Substitutions in a Nanobody Against a DNA Alkylation Repair Enzyme

The target is a DNA alkylation repair enzyme from Bacteroidales: MDIPATIRKIKTELRLAMNGVASAYMRENGMNYKLNFGVELPRLRAIAAEFPADHDLAQALWKEDIRECKLLAAMLQPTGTFYPEIADIWVESMPNAEIAQHTVQNLFCRLPYASQKAYEWIASEDEMFQQCGYLILARLFMQGLRPNERSADEFLDQARTALHASLPVRRAAVSALQKYQTLDETAREAGEKILRETGI

The starting nanobody, numbered sequentially rather than by an antibody scheme, is: QVQLVESGGGLVQAGGSLRLSCAASRSDVSFLDMGWYRQAPGKQRELVADIFSRGIALYADSVKGRFTIARDNAKNTAYLQMNSLKPEDTAVYYCNAKEDDPDGTELWGQGTQVTVSS

All structures and binding effects here are computed predictions, with no experimental measurement behind them.

The first mutant combines F52I and L58R in CDR2, and its predicted affinity seems far lower than that of the starting design, the initial incumbent. Originally, F52 rests against target R171, V174 and S175, and L58 against target L167, R170, R171 and V174. The mutant cannot be placed reliably, so its contacts are unknown. Losing an aromatic ring and bringing a positive charge near the target's arginines could both contribute.

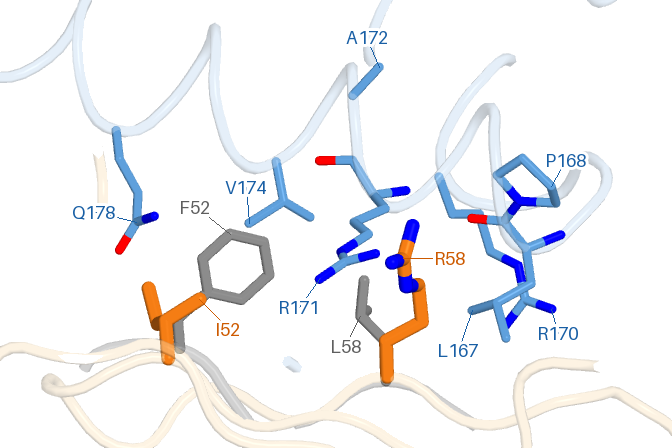
F52I and L58R are laid onto the earlier pose near target R170, R171 and V174, with old side chains gray, new ones orange and target residues blue. Each close-up shows one of several predicted models, with close polar atoms joined by dashes; the text follows the consensus of the predictions, so the two can differ.

Provided D103S and E106N are present in CDR3, the binder's hold on the target is predicted to tighten. D103 forms a salt bridge with target R45 and hydrogen bonds with target H102 and Q105; serine hydrogen-bonds to target R45 and Q105. Binder position 106 has no lasting contact before or after. A neutral hydroxyl may be cheaper to bury than a carboxylate, though neither substitution is tested alone. Both pass into the new incumbent.

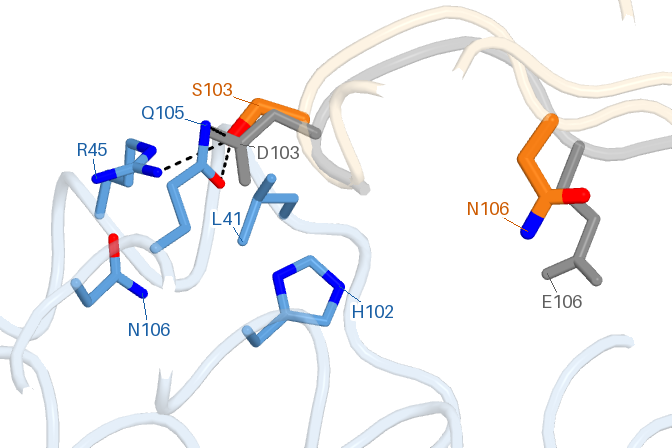
D103S and E106N are shown with target R45, H102 and Q105.

The model suggests that D100Q, in CDR3, leaves affinity much lower than before. The aspartate forms a salt bridge with target K179 and a hydrogen bond with target S175. Glutamine offers only a hydrogen bond to that lysine, and binder S103 loses its bond to target R45. Small gains elsewhere do not compensate, which suggests that the negative charge matters. D100 stays.

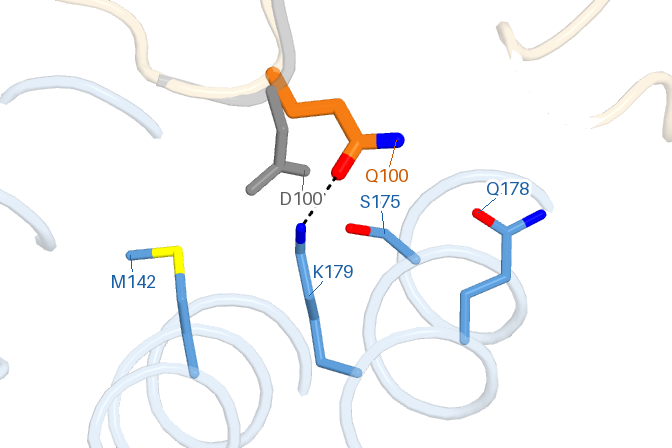
D100Q is shown with target S175 and K179.

With D50Y in CDR2, predicted affinity appears higher than the incumbent's. The aspartate lies against target R171 and forms a salt bridge with it, whereas tyrosine keeps only the close contact. Binder L58 loses touch with target I200, but binder K98 no longer sits near the like charge of target R171. That relief, or the fit of a broad ring against arginine, may outweigh the lost ion pair. Y50 is carried forward.

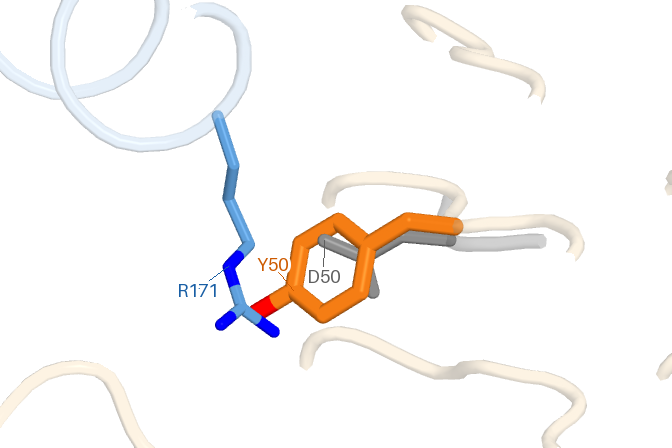
D50Y is shown with target R171.

Provided CDR2 carries F52L and Y59R, the computed hold loosens greatly. In the incumbent, F52 spans target R171, V174, S175 and Q178, but leucine reaches only V174. Arginine at 59 retains the tyrosine's backbone hydrogen bond to target R170. The shrunken contact at 52 is the visible loss, although this pair cannot settle the cause. Neither is kept.

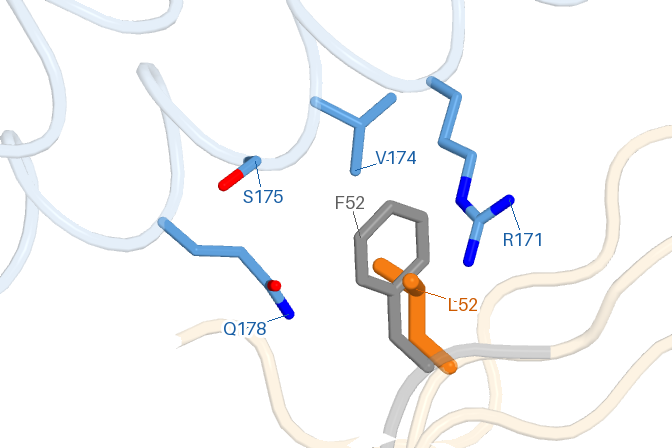
F52L is shown with target R171, V174, S175 and Q178.

The model suggests that F52Y in CDR2, together with D101T in CDR3, leaves affinity far lower. Tyrosine preserves most of the phenylalanine's contacts and adds hydrogen bonds to target S175 and the backbone of target R171. Threonine, however, gives up the aspartate's hydrogen bond to target Q105 and only grazes that residue and target R139. Binder S103 also loses its hydrogen bonds, and binder K98 again approaches target R171. Disruption of CDR3 may be responsible, but the tyrosine cannot be cleared. The incumbent stands.

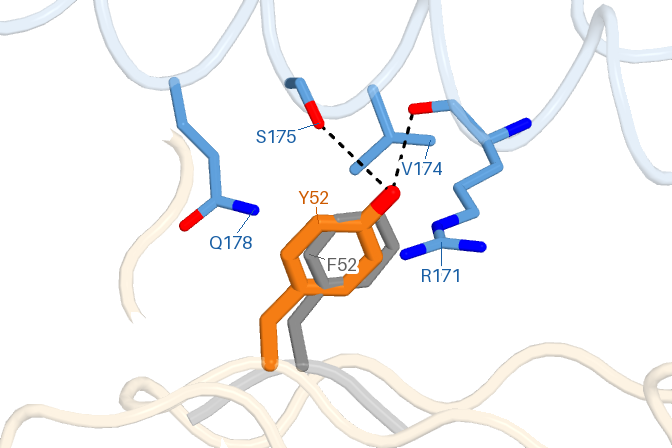
F52Y is shown with target R171, V174, S175 and Q178.

For F52L alone, predicted affinity again seems far below the incumbent's. Of the target surface under the phenylalanine, leucine retains just V174. A new hydrogen bond from binder Y50 to target R171 and a salt bridge from binder D101 to target R139 fail to rescue it. This substitution is thus sufficient for a large loss, probably because a branched side chain covers the target helix less well than a flat ring. F52 remains.

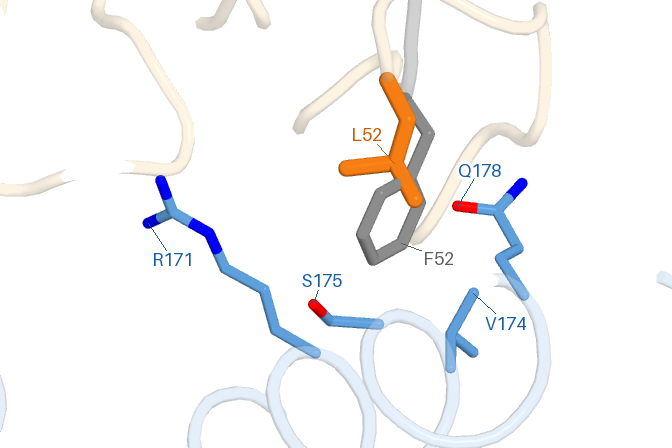
The lone F52L substitution is shown with target R171, V174, S175 and Q178.

Provided R54S and Y59S are present in CDR2, the hold is expected to tighten. R54 merely brushes target Q178 and T182, while serine makes a hydrogen bond to Q178. Position 59 keeps its backbone bond to target R170. The binder's framework also gains contacts: Y37 with target M31, R45 with the backbone of target G30, and A60 with target L167, although W108 loses its packing against target Y25. Smaller side chains may let the binder settle differently, but the credit cannot be divided. Both serines join the incumbent.

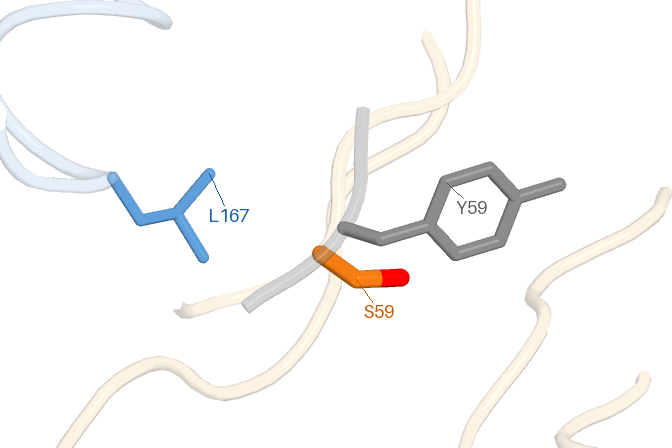
Y59S is shown with target L167.

The model suggests that I56Y and S59N, both in CDR2, leave affinity lower than before. I56 fits against target V174, Q178 and I200. Tyrosine keeps V174 but shifts toward target L195 and G199, hydrogen-bonding to the backbone there. Asparagine preserves the backbone bond to target R170. The recently gained framework contacts with target G30 and L167 disappear, so the extra bulk may disturb the binder's seating. Neither substitution is adopted.

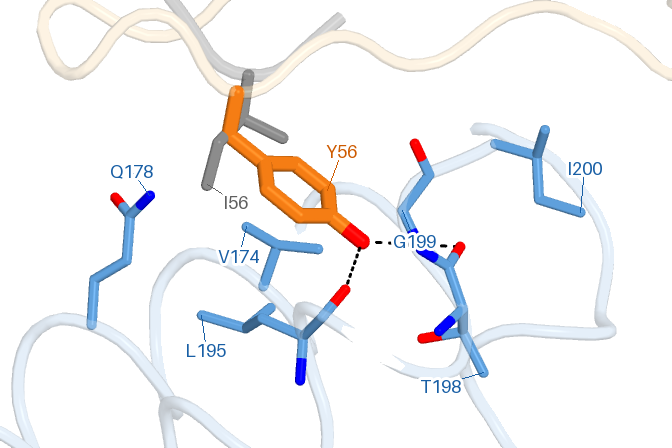
I56Y is shown with target V174, Q178, L195 and I200.

With S54G in CDR2 and D100Y in CDR3, modelled affinity appears lower than the incumbent's. Glycine loses the serine's hydrogen bond to target Q178. Tyrosine lies against target M142 and K179 but gives up the aspartate's salt bridge, and framework contacts with target G30, M31 and N32 fall away. The result agrees with a preference for an acid at 100 without isolating it. The incumbent is unchanged.

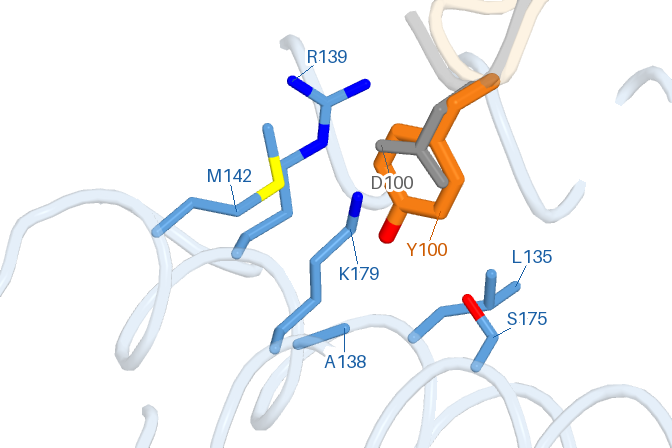
D100Y is shown with target M142, S175 and K179.

Provided P102S is the only change, the predicted hold stays about the same. This CDR3 proline nestles against target Q101, H102 and Q105. Serine still touches the first two and hydrogen-bonds to Q105 through both backbone and side chain, perhaps offsetting the loss of the ring. With no clear gain, P102 is retained.

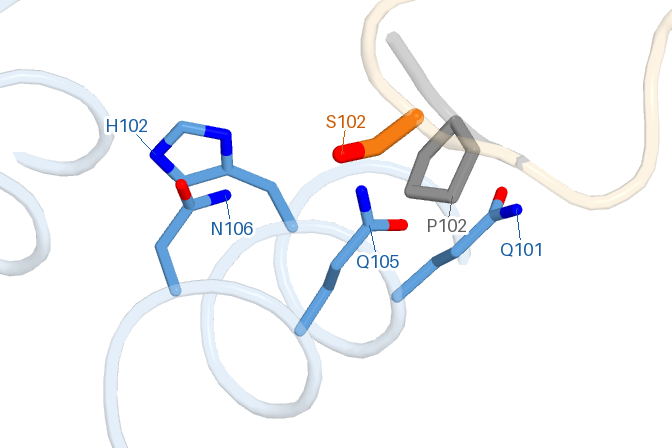
P102S is shown with target Q101, H102 and Q105.

The model suggests that S54N and S59G in CDR2 leave affinity lower. Asparagine makes only glancing contact with target Q178, where serine forms a hydrogen bond. Glycine maintains the backbone bond to target R170, but framework contacts with target G30 and M31 are lost. Either a poorer fit at 54 or added flexibility at 59 could account for this. Both serines stay.

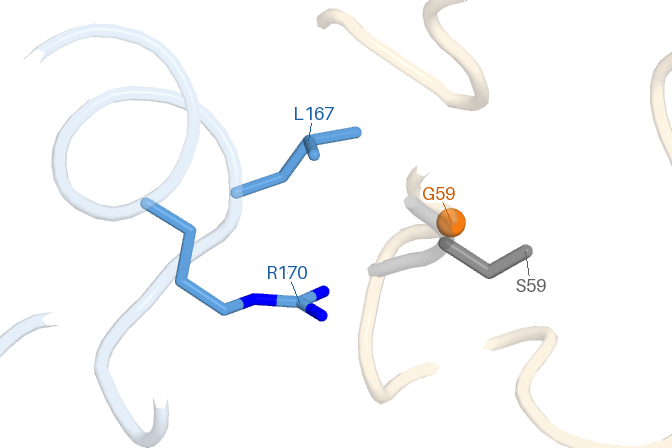
S59G is shown with target L167 and R170.

Seemingly, P102E in CDR3 gives lower predicted affinity than the incumbent. Glutamate forms a salt bridge with target R139 but abandons the proline's contacts with target Q101, H102 and Q105. Binder D101 loses its bond to target Q105, and binder K98, while bonding to target Q101, nears the like charge of target R171. Since serine is tolerated, a compact fit probably matters more than proline itself. P102 stays.

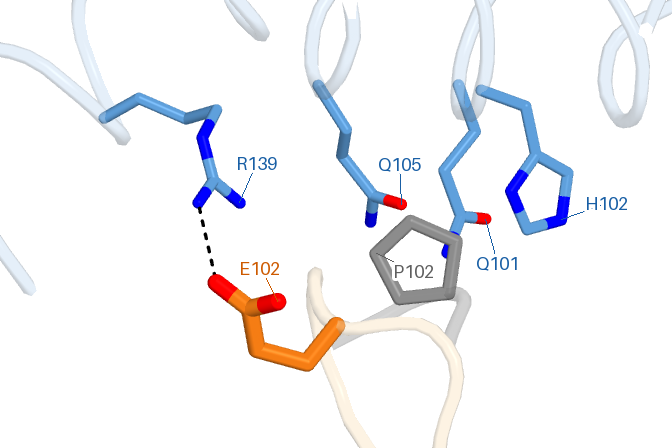
P102E is shown with target Q101, H102, Q105 and R139.

Provided L58A in CDR2 and N106E in CDR3 are present, the hold is predicted to loosen sharply. L58 sits among target L167, R170, R171, V174 and I200, whereas binder N106 has no persistent partner. No dependable binding geometry emerges for the mutant. Trimming so well surrounded a leucine is the likelier cause, though the restored negative charge at 106 may contribute. Neither change is kept.

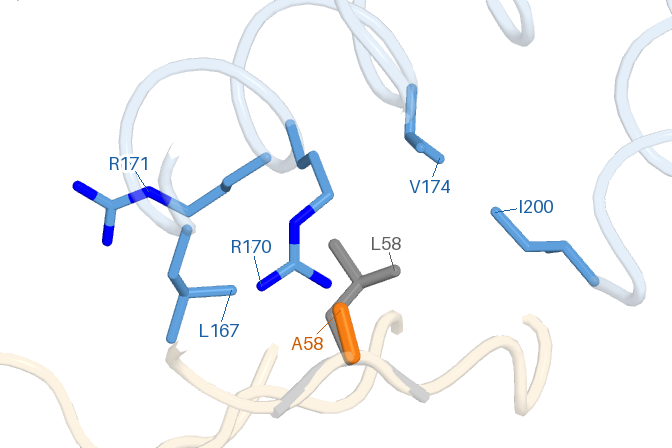
L58A is laid onto the earlier pose with target L167, R170, R171, V174 and I200.

The model suggests that Y50Q and I56F in CDR2 leave affinity far lower than before. Glutamine still lies against target R171, but without the tyrosine's ring. Phenylalanine keeps the isoleucine's contact with target V174 while exchanging Q178 and I200 for L195. Framework contacts with target G30, M31 and L167 vanish. The shift resembles that of Y56, hinting that rings fit poorly there, but the share owed to Q50 is unknown. The incumbent holds.

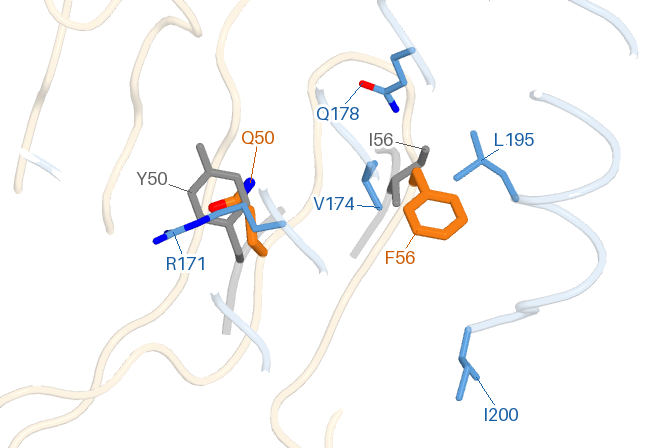
Y50Q and I56F are shown with target R171, V174, Q178, L195 and I200.

The best design overall carries D50Y, R54S, Y59S, D103S and E106N. It is predicted to bind far better than the starting nanobody, with a confidently modelled interface.

Its sequence is: QVQLVESGGGLVQAGGSLRLSCAASRSDVSFLDMGWYRQAPGKQRELVAYIFSSGIALSADSVKGRFTIARDNAKNTAYLQMNSLKPEDTAVYYCNAKEDDPSGTNLWGQGTQVTVSS

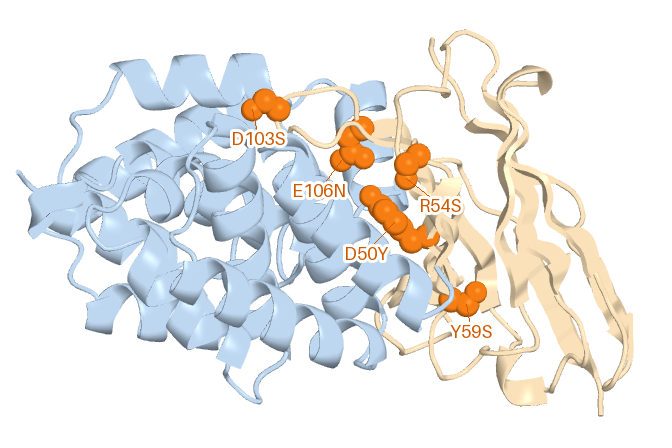
The final complex is shown with the target pale blue, the binder pale orange and the substituted side chains as orange spheres.

The predictions favor a binder whose CDR2 covers the target surface from L167 to Q178 with Y50, F52, I56 and L58. Phenylalanine over leucine at 52 and tyrosine over aspartate at 50 are supported by single substitutions; the case for aliphatic side chains at 56 and 58 rests on paired ones. Serines suit 54, which bonds to target Q178, and 59, which binds target R170 through its backbone. In CDR3, the predictions favor aspartate at 100 facing target K179, a compact proline or serine at 102, and, less certainly, D101 and S103 bonding to target Q105. Framework contacts with target N29 to N32 and the salt bridge from binder D61 to target R170 complete the interface, though they are never varied directly.

The changes to avoid are removing the ring at 52, neutralizing 100, placing glutamate at 102 and, probably, shrinking or charging 58 or putting a ring at 56. New hydrogen bonds and salt bridges bring no predicted benefit in these mutants when they come at the expense of close packing.